User: The target is a DUF7513 domain-containing protein from Pseudomonadota.

Target sequence: MIRHLFGNWRFRSTQPAFAPGEELRVYLTGFDAATGTGVARVGDTVLTVTGASAAQLDQLVNLRVTAFDTDRAAGTAELRDSRDPPGQG

Starting binder: GEEEVREGEEYLKSLFGEAFERLFVLLKNKFYGEYDILYKILRIFIVLLEKIGEEKFSKFLKKLFKRIFKNYAEKSKEEVVEIIKEVVDEFQ

Predicted starting complex, target first:
Amino acid sequence: MIRHLFGNWRFRSTQPAFAPGEELRVYLTGFDAATGTGVARVGDTVLTVTGASAAQLDQLVNLRVTAFDTDRAAGTAELRDSRDPPGQG
Amino acid sequence: GEEEVREGEEYLKSLFGEAFERLFVLLKNKFYGEYDILYKILRIFIVLLEKIGEEKFSKFLKKLFKRIFKNYAEKSKEEVVEIIKEVVDEFQ
């Protein structure tokens, strides 16, 4: 019955662009111990995450974009600690 | 459209909390900007929820998350949809 809802889907390639300072909730799907950097993907866009650790691999993290190259669909980001109470400076 | 996706997301998040949110973040990131696809996925989820009830749907969310998350970065959009089909079939 529900299987009828799966018919004729069309997928697109998307390369979202992000501005410096923009915050995202994503999974850290790669990690390079030699550089201490992680990888997150949104559509075909790749974010290199600074300040990551092995413990954050395969975890849901909050990122803040620090730089972005629209032509390459790639950027850099840093981890945000989302456990801080609202309203803390 | 985007509004229907937001409404469906809020509905399921209100019922299932983090169990839904952690899964839907994967889907929103894989299908970023593809609101027609995200809406179809949400419709499938809501229809399944109505058929099997909240307790079984919570188990569905947990199993689907595990199946999609394994090697998530390498999975194509087509592979993700195929996994959704398979897990839906297991719960019907």
């Amino acid at each position: 019955m529900i299987r009828h809802l799966f018919g004729n889907w069309r997928f697109r390639s998307t390369q979202p662009a992000f501005a410096p300072g923009e915050e995202l909730r994503v999974y850290l799907t790669g990690f390079d111990a030699a550089t201490g950097t992680g990888v997150a993907r949104v559509g075909d866009t790749v974010l290199t995450v600074t300040g990551a650790s092995a413990a954050q691999l395969d975890q849901l993290v909050n990122l803040r974009v620090t730089a972005f190259d629209t032509d390459r669909a790639a950027g850099t980001a840093e981890l945000r600690d989302s456990r801080d109470p609202p309203g803390q400076g | 459209g985007e509004e229907e996706v937001r409404e469906g997301e809020e509905y399921l998040k209100s019922l299932f909390g983090e169990a839904f949110e952690r899964l839907f973040v994967l889907l929103k990131n894989k299908f970023y900007g593809e609101y027609d696809i995200l809406y179809k996925i949400l419709r499938i989820f809501i229809v399944l929820l109505e058929k099997i009830g909240e307790e079984k749907f919570s188990k569905f969310l947990k199993k689907l998350f595990k199946r999609i998350f394994k090697n998530y970065a390498e999975k194509s959009k087509e592979e993700v949809v195929e996994i959704i089909k398979e897990v839906v079939d297991e719960f019907q």

Advisor: All structures and binding outcomes here are predictions, with no measured affinities behind them.

User: What does F69L do to the binder?

Advisor: Computed binding goes up, and this mutant becomes the parent. In binder helix 4, F69 lies against target Y27 and D58; leucine keeps only D58. Binder I44 also loses touch with target I2, so the contacts don't explain the gain.

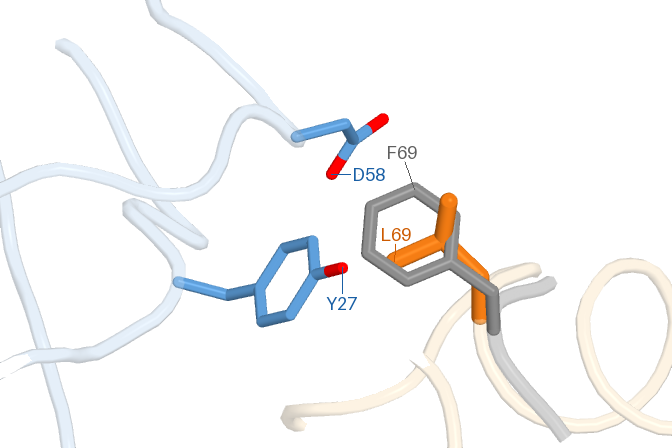
F69L beside target Y27 and D58, with the old side chain gray, the new one orange and target residues blue. Only one of the repeated predictions is pictured each time, with dashes for its possible hydrogen bonds; a bond that most other predictions lack is treated as absent in the text.

User: What about E34Q?

Advisor: This mutant is expected to be a weaker binder, so E34 stays. Both loop residues touch target R12 and hydrogen-bond to its backbone, and glutamine also reaches target T14. The likely cost is the loss of negative charge beside that arginine.

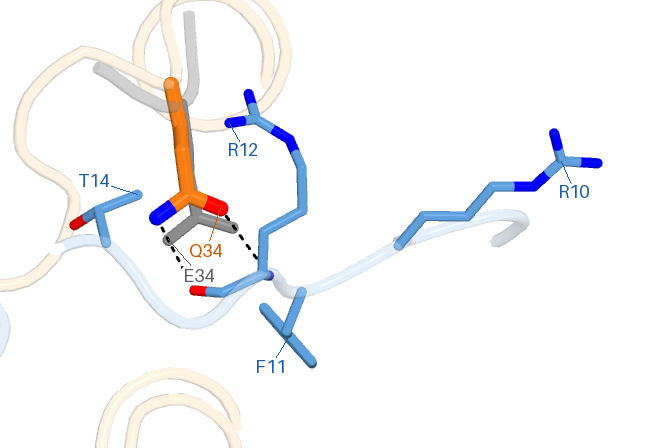
E34Q with target R10, F11, R12 and T14.

User: How does E21K+I44V+L69F fare?

Advisor: The modelled interface deteriorates sharply, leaving no reliable placement, and the parent stays. In the parent, E21 forms a salt bridge with target R25, and I44 rests against target L5, F6 and W9. Lysine could repel the arginine, valine offers less hydrophobic surface, and L69F undoes the earlier gain, but their shares can't be separated.

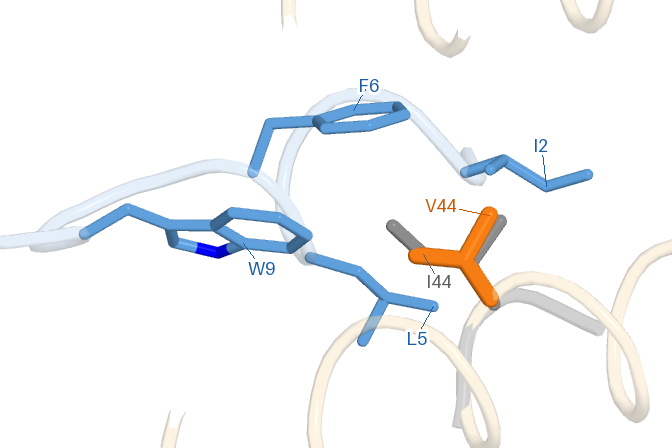
I44V among target I2, L5, F6 and W9.

User: And I37D+I44W+I84W?

Advisor: Computed binding goes down steeply, so these swaps are dropped. The parent's isoleucines cover a hydrophobic stretch of the target: I37 meets W9 and F11, I44 meets L5, F6 and W9, and I84 meets F6. The mutant's position is uncertain, but burying a charge and crowding in large rings could both hurt.

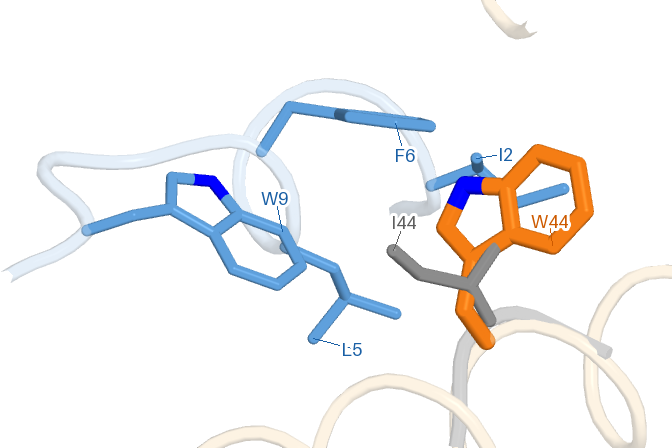
I44W laid onto the parent's pose, near target I2, L5, F6 and W9.

User: What happens with Y32Q?

Advisor: The modelled interface deteriorates, and Y32 is retained. Glutamine preserves this loop's backbone hydrogen bond to target T14 and its contacts with target P16 and V42, though a ring probably covers those nonpolar side chains better. Binder K40 also loses its hydrogen bond to the target's N8 backbone.

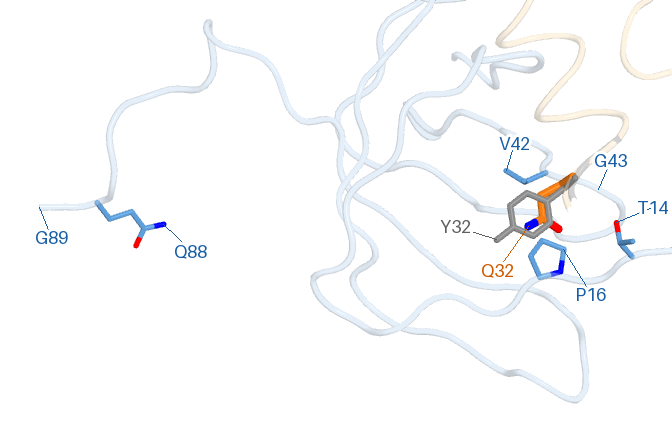
Y32Q near target T14, P16 and V42.

User: What comes of F31M+I37W+Y72N?

Advisor: It is expected to be a much weaker binder and is set aside. Parent F31 touches target F11, I37 touches target W9 and F11, and Y72 touches target T29. Removing loop aromatics while enlarging position 37 may spoil that fit, though no dependable complex emerges to show it.

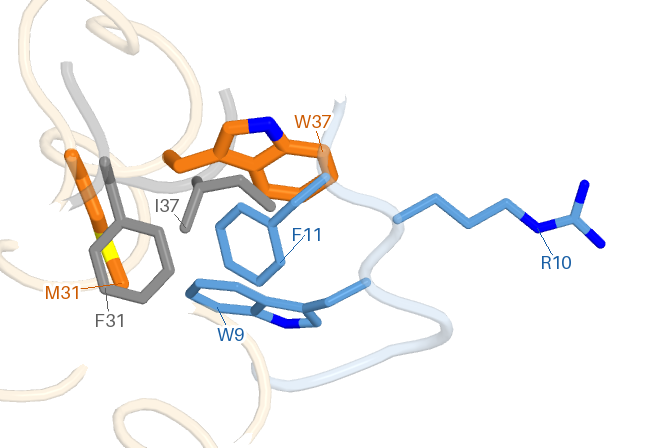
I37W and F31M beside target W9, R10 and F11.

User: How about A73Y?

Advisor: Computed binding goes down, so the parent keeps alanine. That loop residue touches target R41; tyrosine keeps the contact, hydrogen-bonds to the arginine and reaches target V39. These added contacts leave the decline unexplained.

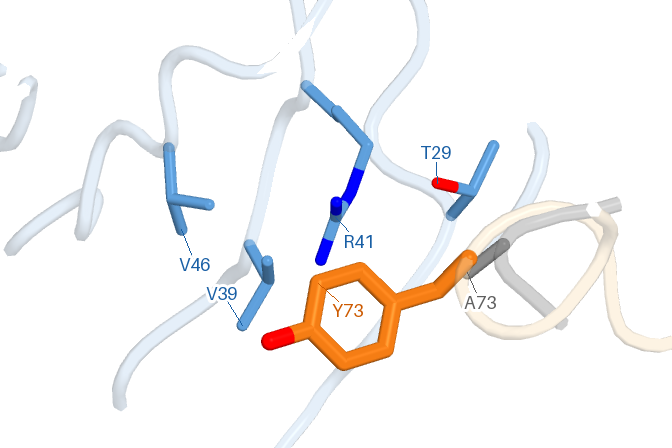
A73Y with target T29, V39 and R41.

User: What does E34Q+I37F+R43M+L48M give?

Advisor: The modelled interface deteriorates badly, with no trustworthy arrangement, and nothing carries forward. In the parent, E34 engages target R12, while along helix 3, I37 meets target W9 and F11, R43 grazes target L5 and L48 meets target I2. E34Q is unfavorable alone; the other swaps can't be judged individually.

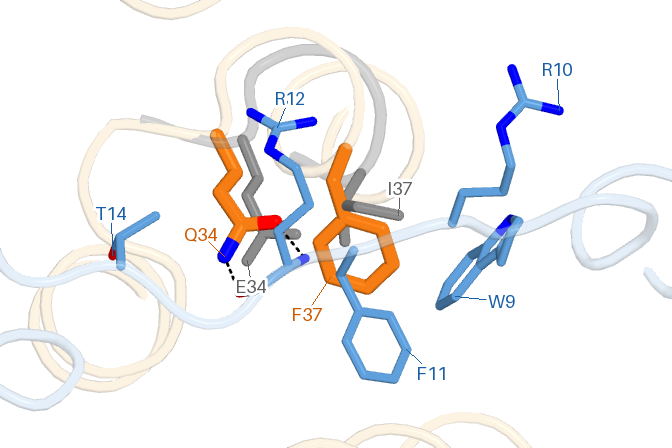
E34Q and I37F near target W9, F11 and R12.

User: And V25Y?

Advisor: Computed binding is about level, and the parent stands. In helix 2, valine touches target Y27 and L60, whereas tyrosine touches target R25 and L60. Binder N29 gains a hydrogen bond to the target's Y27 backbone, and A73 meets target T29. The gains and the loss may cancel.

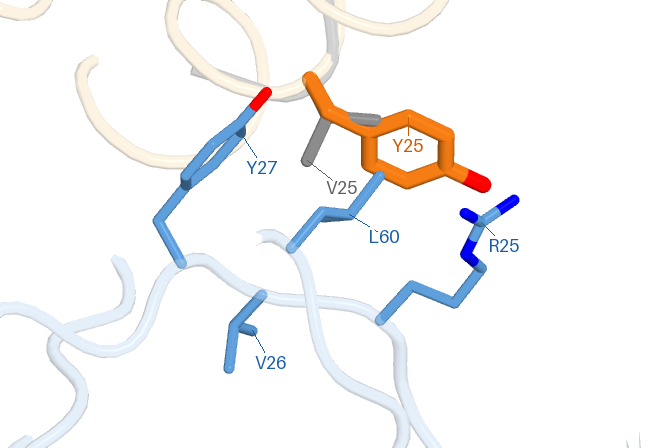
V25Y beside target R25, Y27 and L60.

User: What is the effect of N29Q?

Advisor: The modelled interface improves greatly, making this the new parent. In helix 2, N29 touches target V26 and shares a backbone-to-backbone hydrogen bond with target G43. Glutamine keeps both, adds packing against target Y27 and V42, and hydrogen-bonds to the backbones of target Y27 and R41. Its extra methylene probably brings the amide within reach of those groups. Binder A73 also gains contact with target T29.

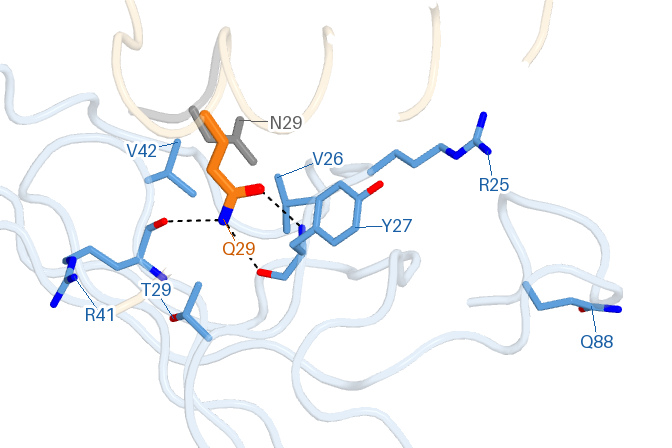
N29Q among target V26, Y27, R41 and V42.

User: How does R22W+Q29E+E78V+K85W compare?

Advisor: This mutant is expected to be a far weaker binder and isn't kept. E29 loses the hydrogen bond to the target's R41 backbone and the packing with target Y27 and V42, perhaps because glutamate's charged side chain cannot donate hydrogen bonds. W22 trades a backbone hydrogen bond to target Y27 for contact with target Q88. V78 still meets target F11, and W85 adds target I2 and R3 to F6, while binder I44 and V47 lose target L5. No single swap can be blamed.

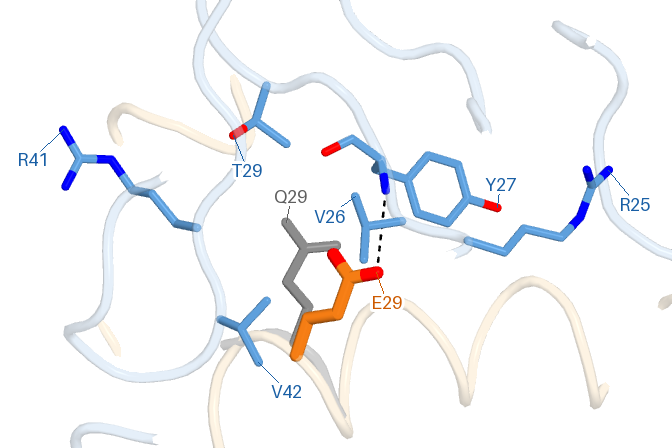
Q29E with target V26, Y27, R41 and V42.

User: What about I37M+L48G+F65Y?

Advisor: Computed binding goes down sharply, leaving the parent unchanged. M37 keeps target W9 and F11 and adds R10, and Y65 hydrogen-bonds to target Y27, which F65 only brushes. G48, however, nearly gives up leucine's contact with target I2. Glycine could also loosen helix 3, though its effect isn't isolated.

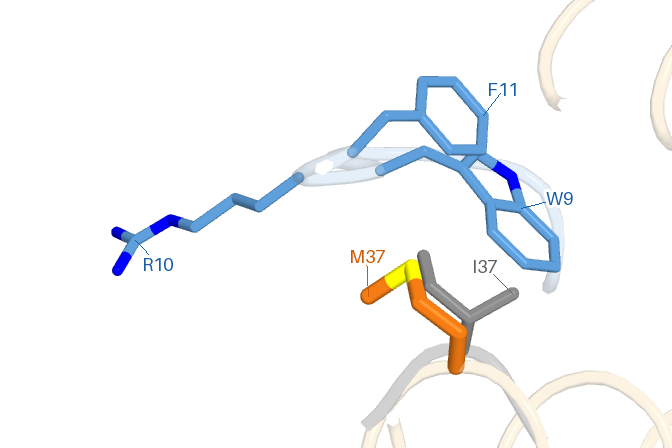
I37M beside target W9, R10 and F11.

User: And L12F+V25I+A73E+E79D?

Advisor: It is expected to be a stronger binder, and all four swaps enter the parent. I25 adds target L60 to valine's contact with target Y27. Where A73 simply touches target T29, E73 also hydrogen-bonds to it and forms a salt bridge with target R41. Binder Y32 loses target F18. Positions 12 and 79 make no lasting target contact, so 25 and 73 are the likelier contributors, though neither is tested alone here.

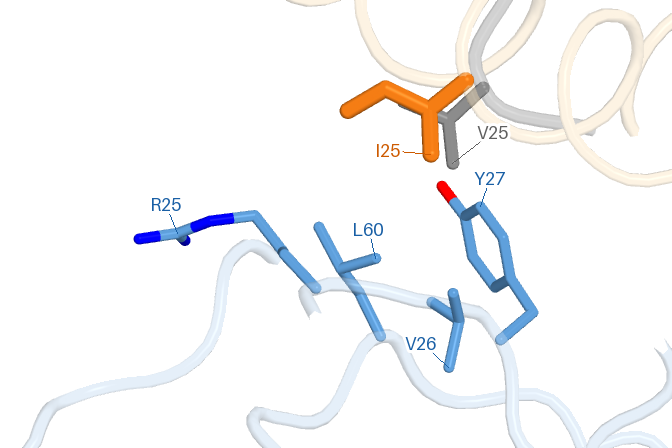
V25I near target Y27 and L60.

User: What does L69K do?

Advisor: The modelled interface deteriorates severely, so leucine remains. Lysine still touches target D58 and adds a hydrogen bond to its backbone, but forms no salt bridge. The contacts don't account for the drop; partly burying a charge might.

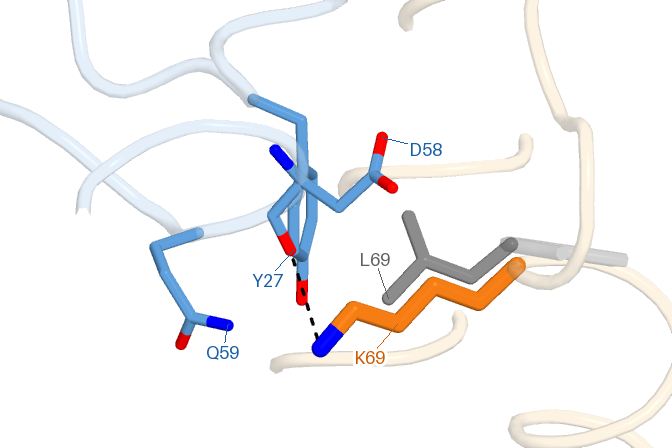
L69K with target Y27, D58 and Q59.

User: How about E54K?

Advisor: Computed binding hardly moves, and the swap is left out. Neither residue at this helix 4 position steadily touches the target, which probably explains the tolerance. Binder V88 loses target F6 without evident cost.

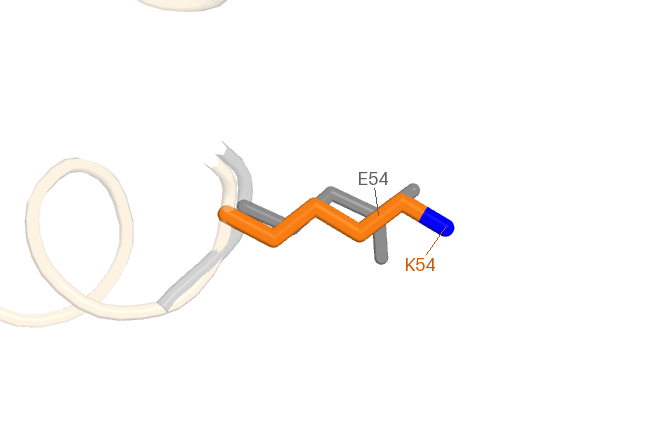
E54K, with no target residue near enough to draw.

User: What happens with A19D+L49F+L64A?

Advisor: The modelled interface improves, and this mutant takes over as parent. None of these positions consistently contacts the target before or after. Elsewhere, binder E73 gains packing with target R41, and binder V81 with target F6. The helices may settle differently, but that is an inference about the swaps as a group.

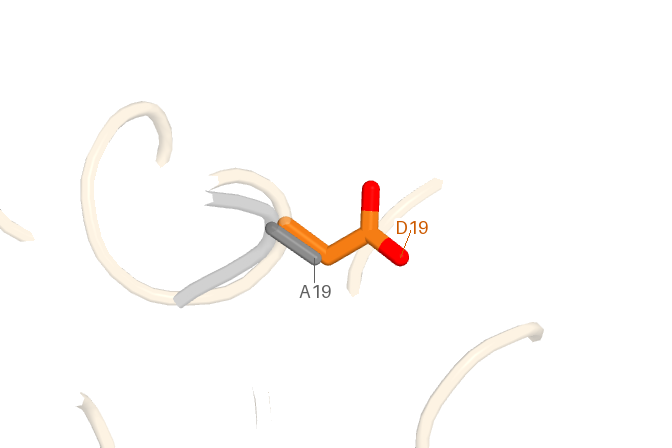
A19D, with no target residue in drawing range.

User: And V88Y?

Advisor: It is expected to bind about as well as the parent, which keeps V88. From helix 5, tyrosine retains target I2 and adds F6. Binder K77 gains a hydrogen bond to target T14, while binder Y32 and E34 lose theirs to target T14 and R12 respectively, possibly offsetting the gains.

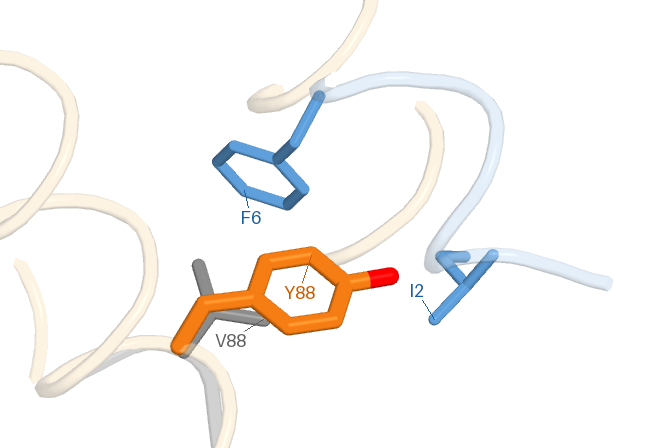
V88Y beside target I2 and F6.

User: What does E73G do?

Advisor: Computed binding goes down, so E73 stays. Glycine only skims target T29 and D58, losing the hydrogen bond to T29 and the salt bridge and packing with target R41. That supports a role for glutamate, although a more flexible loop could also matter.

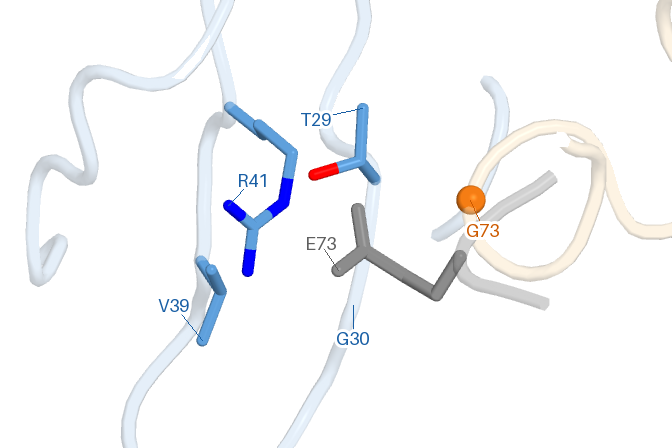
E73G near target T29, V39 and R41.

User: Which design is best overall?

Advisor: The parent carrying L12F+A19D+V25I+N29Q+L49F+L64A+F69L+A73E+E79D is expected to be a much stronger binder than the start, and its interface is predicted with confidence.

Final binder: GEEEVREGEEYFKSLFGEDFERLFILLKQKFYGEYDILYKILRIFIVLFEKIGEEKFSKFLKKAFKRILKNYEEKSKEDVVEIIKEVVDEFQ

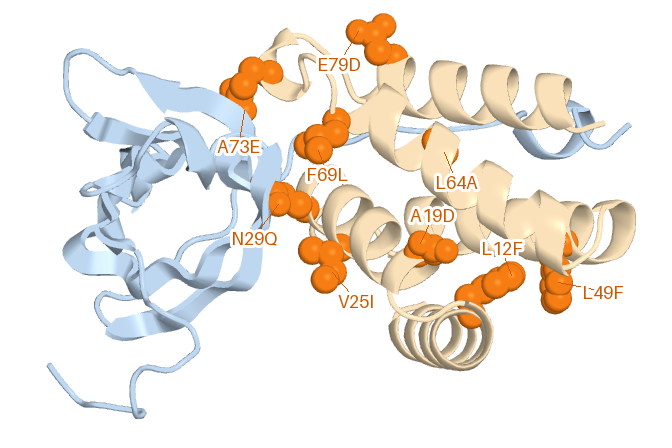
The whole final complex, with the target pale blue, the binder pale orange and side chains that differ from the start as orange spheres.

User: What does this target want from a binder?

Advisor: The predictions favor glutamine at binder position 29, reaching the target backbone at Y27 and R41. They also favor acidic partners for the target's arginines: binder E21 for R25, E34 and D36 for R12, E73 for R41 and D89 for R3. Of these, single swaps support only E34 and E73.

The favored models cover target I2, L5, F6, W9 and F11 with nonpolar binder residues, including F31, I37, I44, L48, V81 and I84. Binder I25 meets target Y27 and L60, tyrosine is preferred to glutamine at 32, and leucine to phenylalanine or lysine at 69.

The predictions argue against neutralizing binder E34 or putting tyrosine or glycine at 73. Charges, large rings or glycine on the hydrophobic face of helix 3 also look risky, though that evidence comes only from combined swaps. An added contact or hydrogen bond does not by itself mean better computed binding.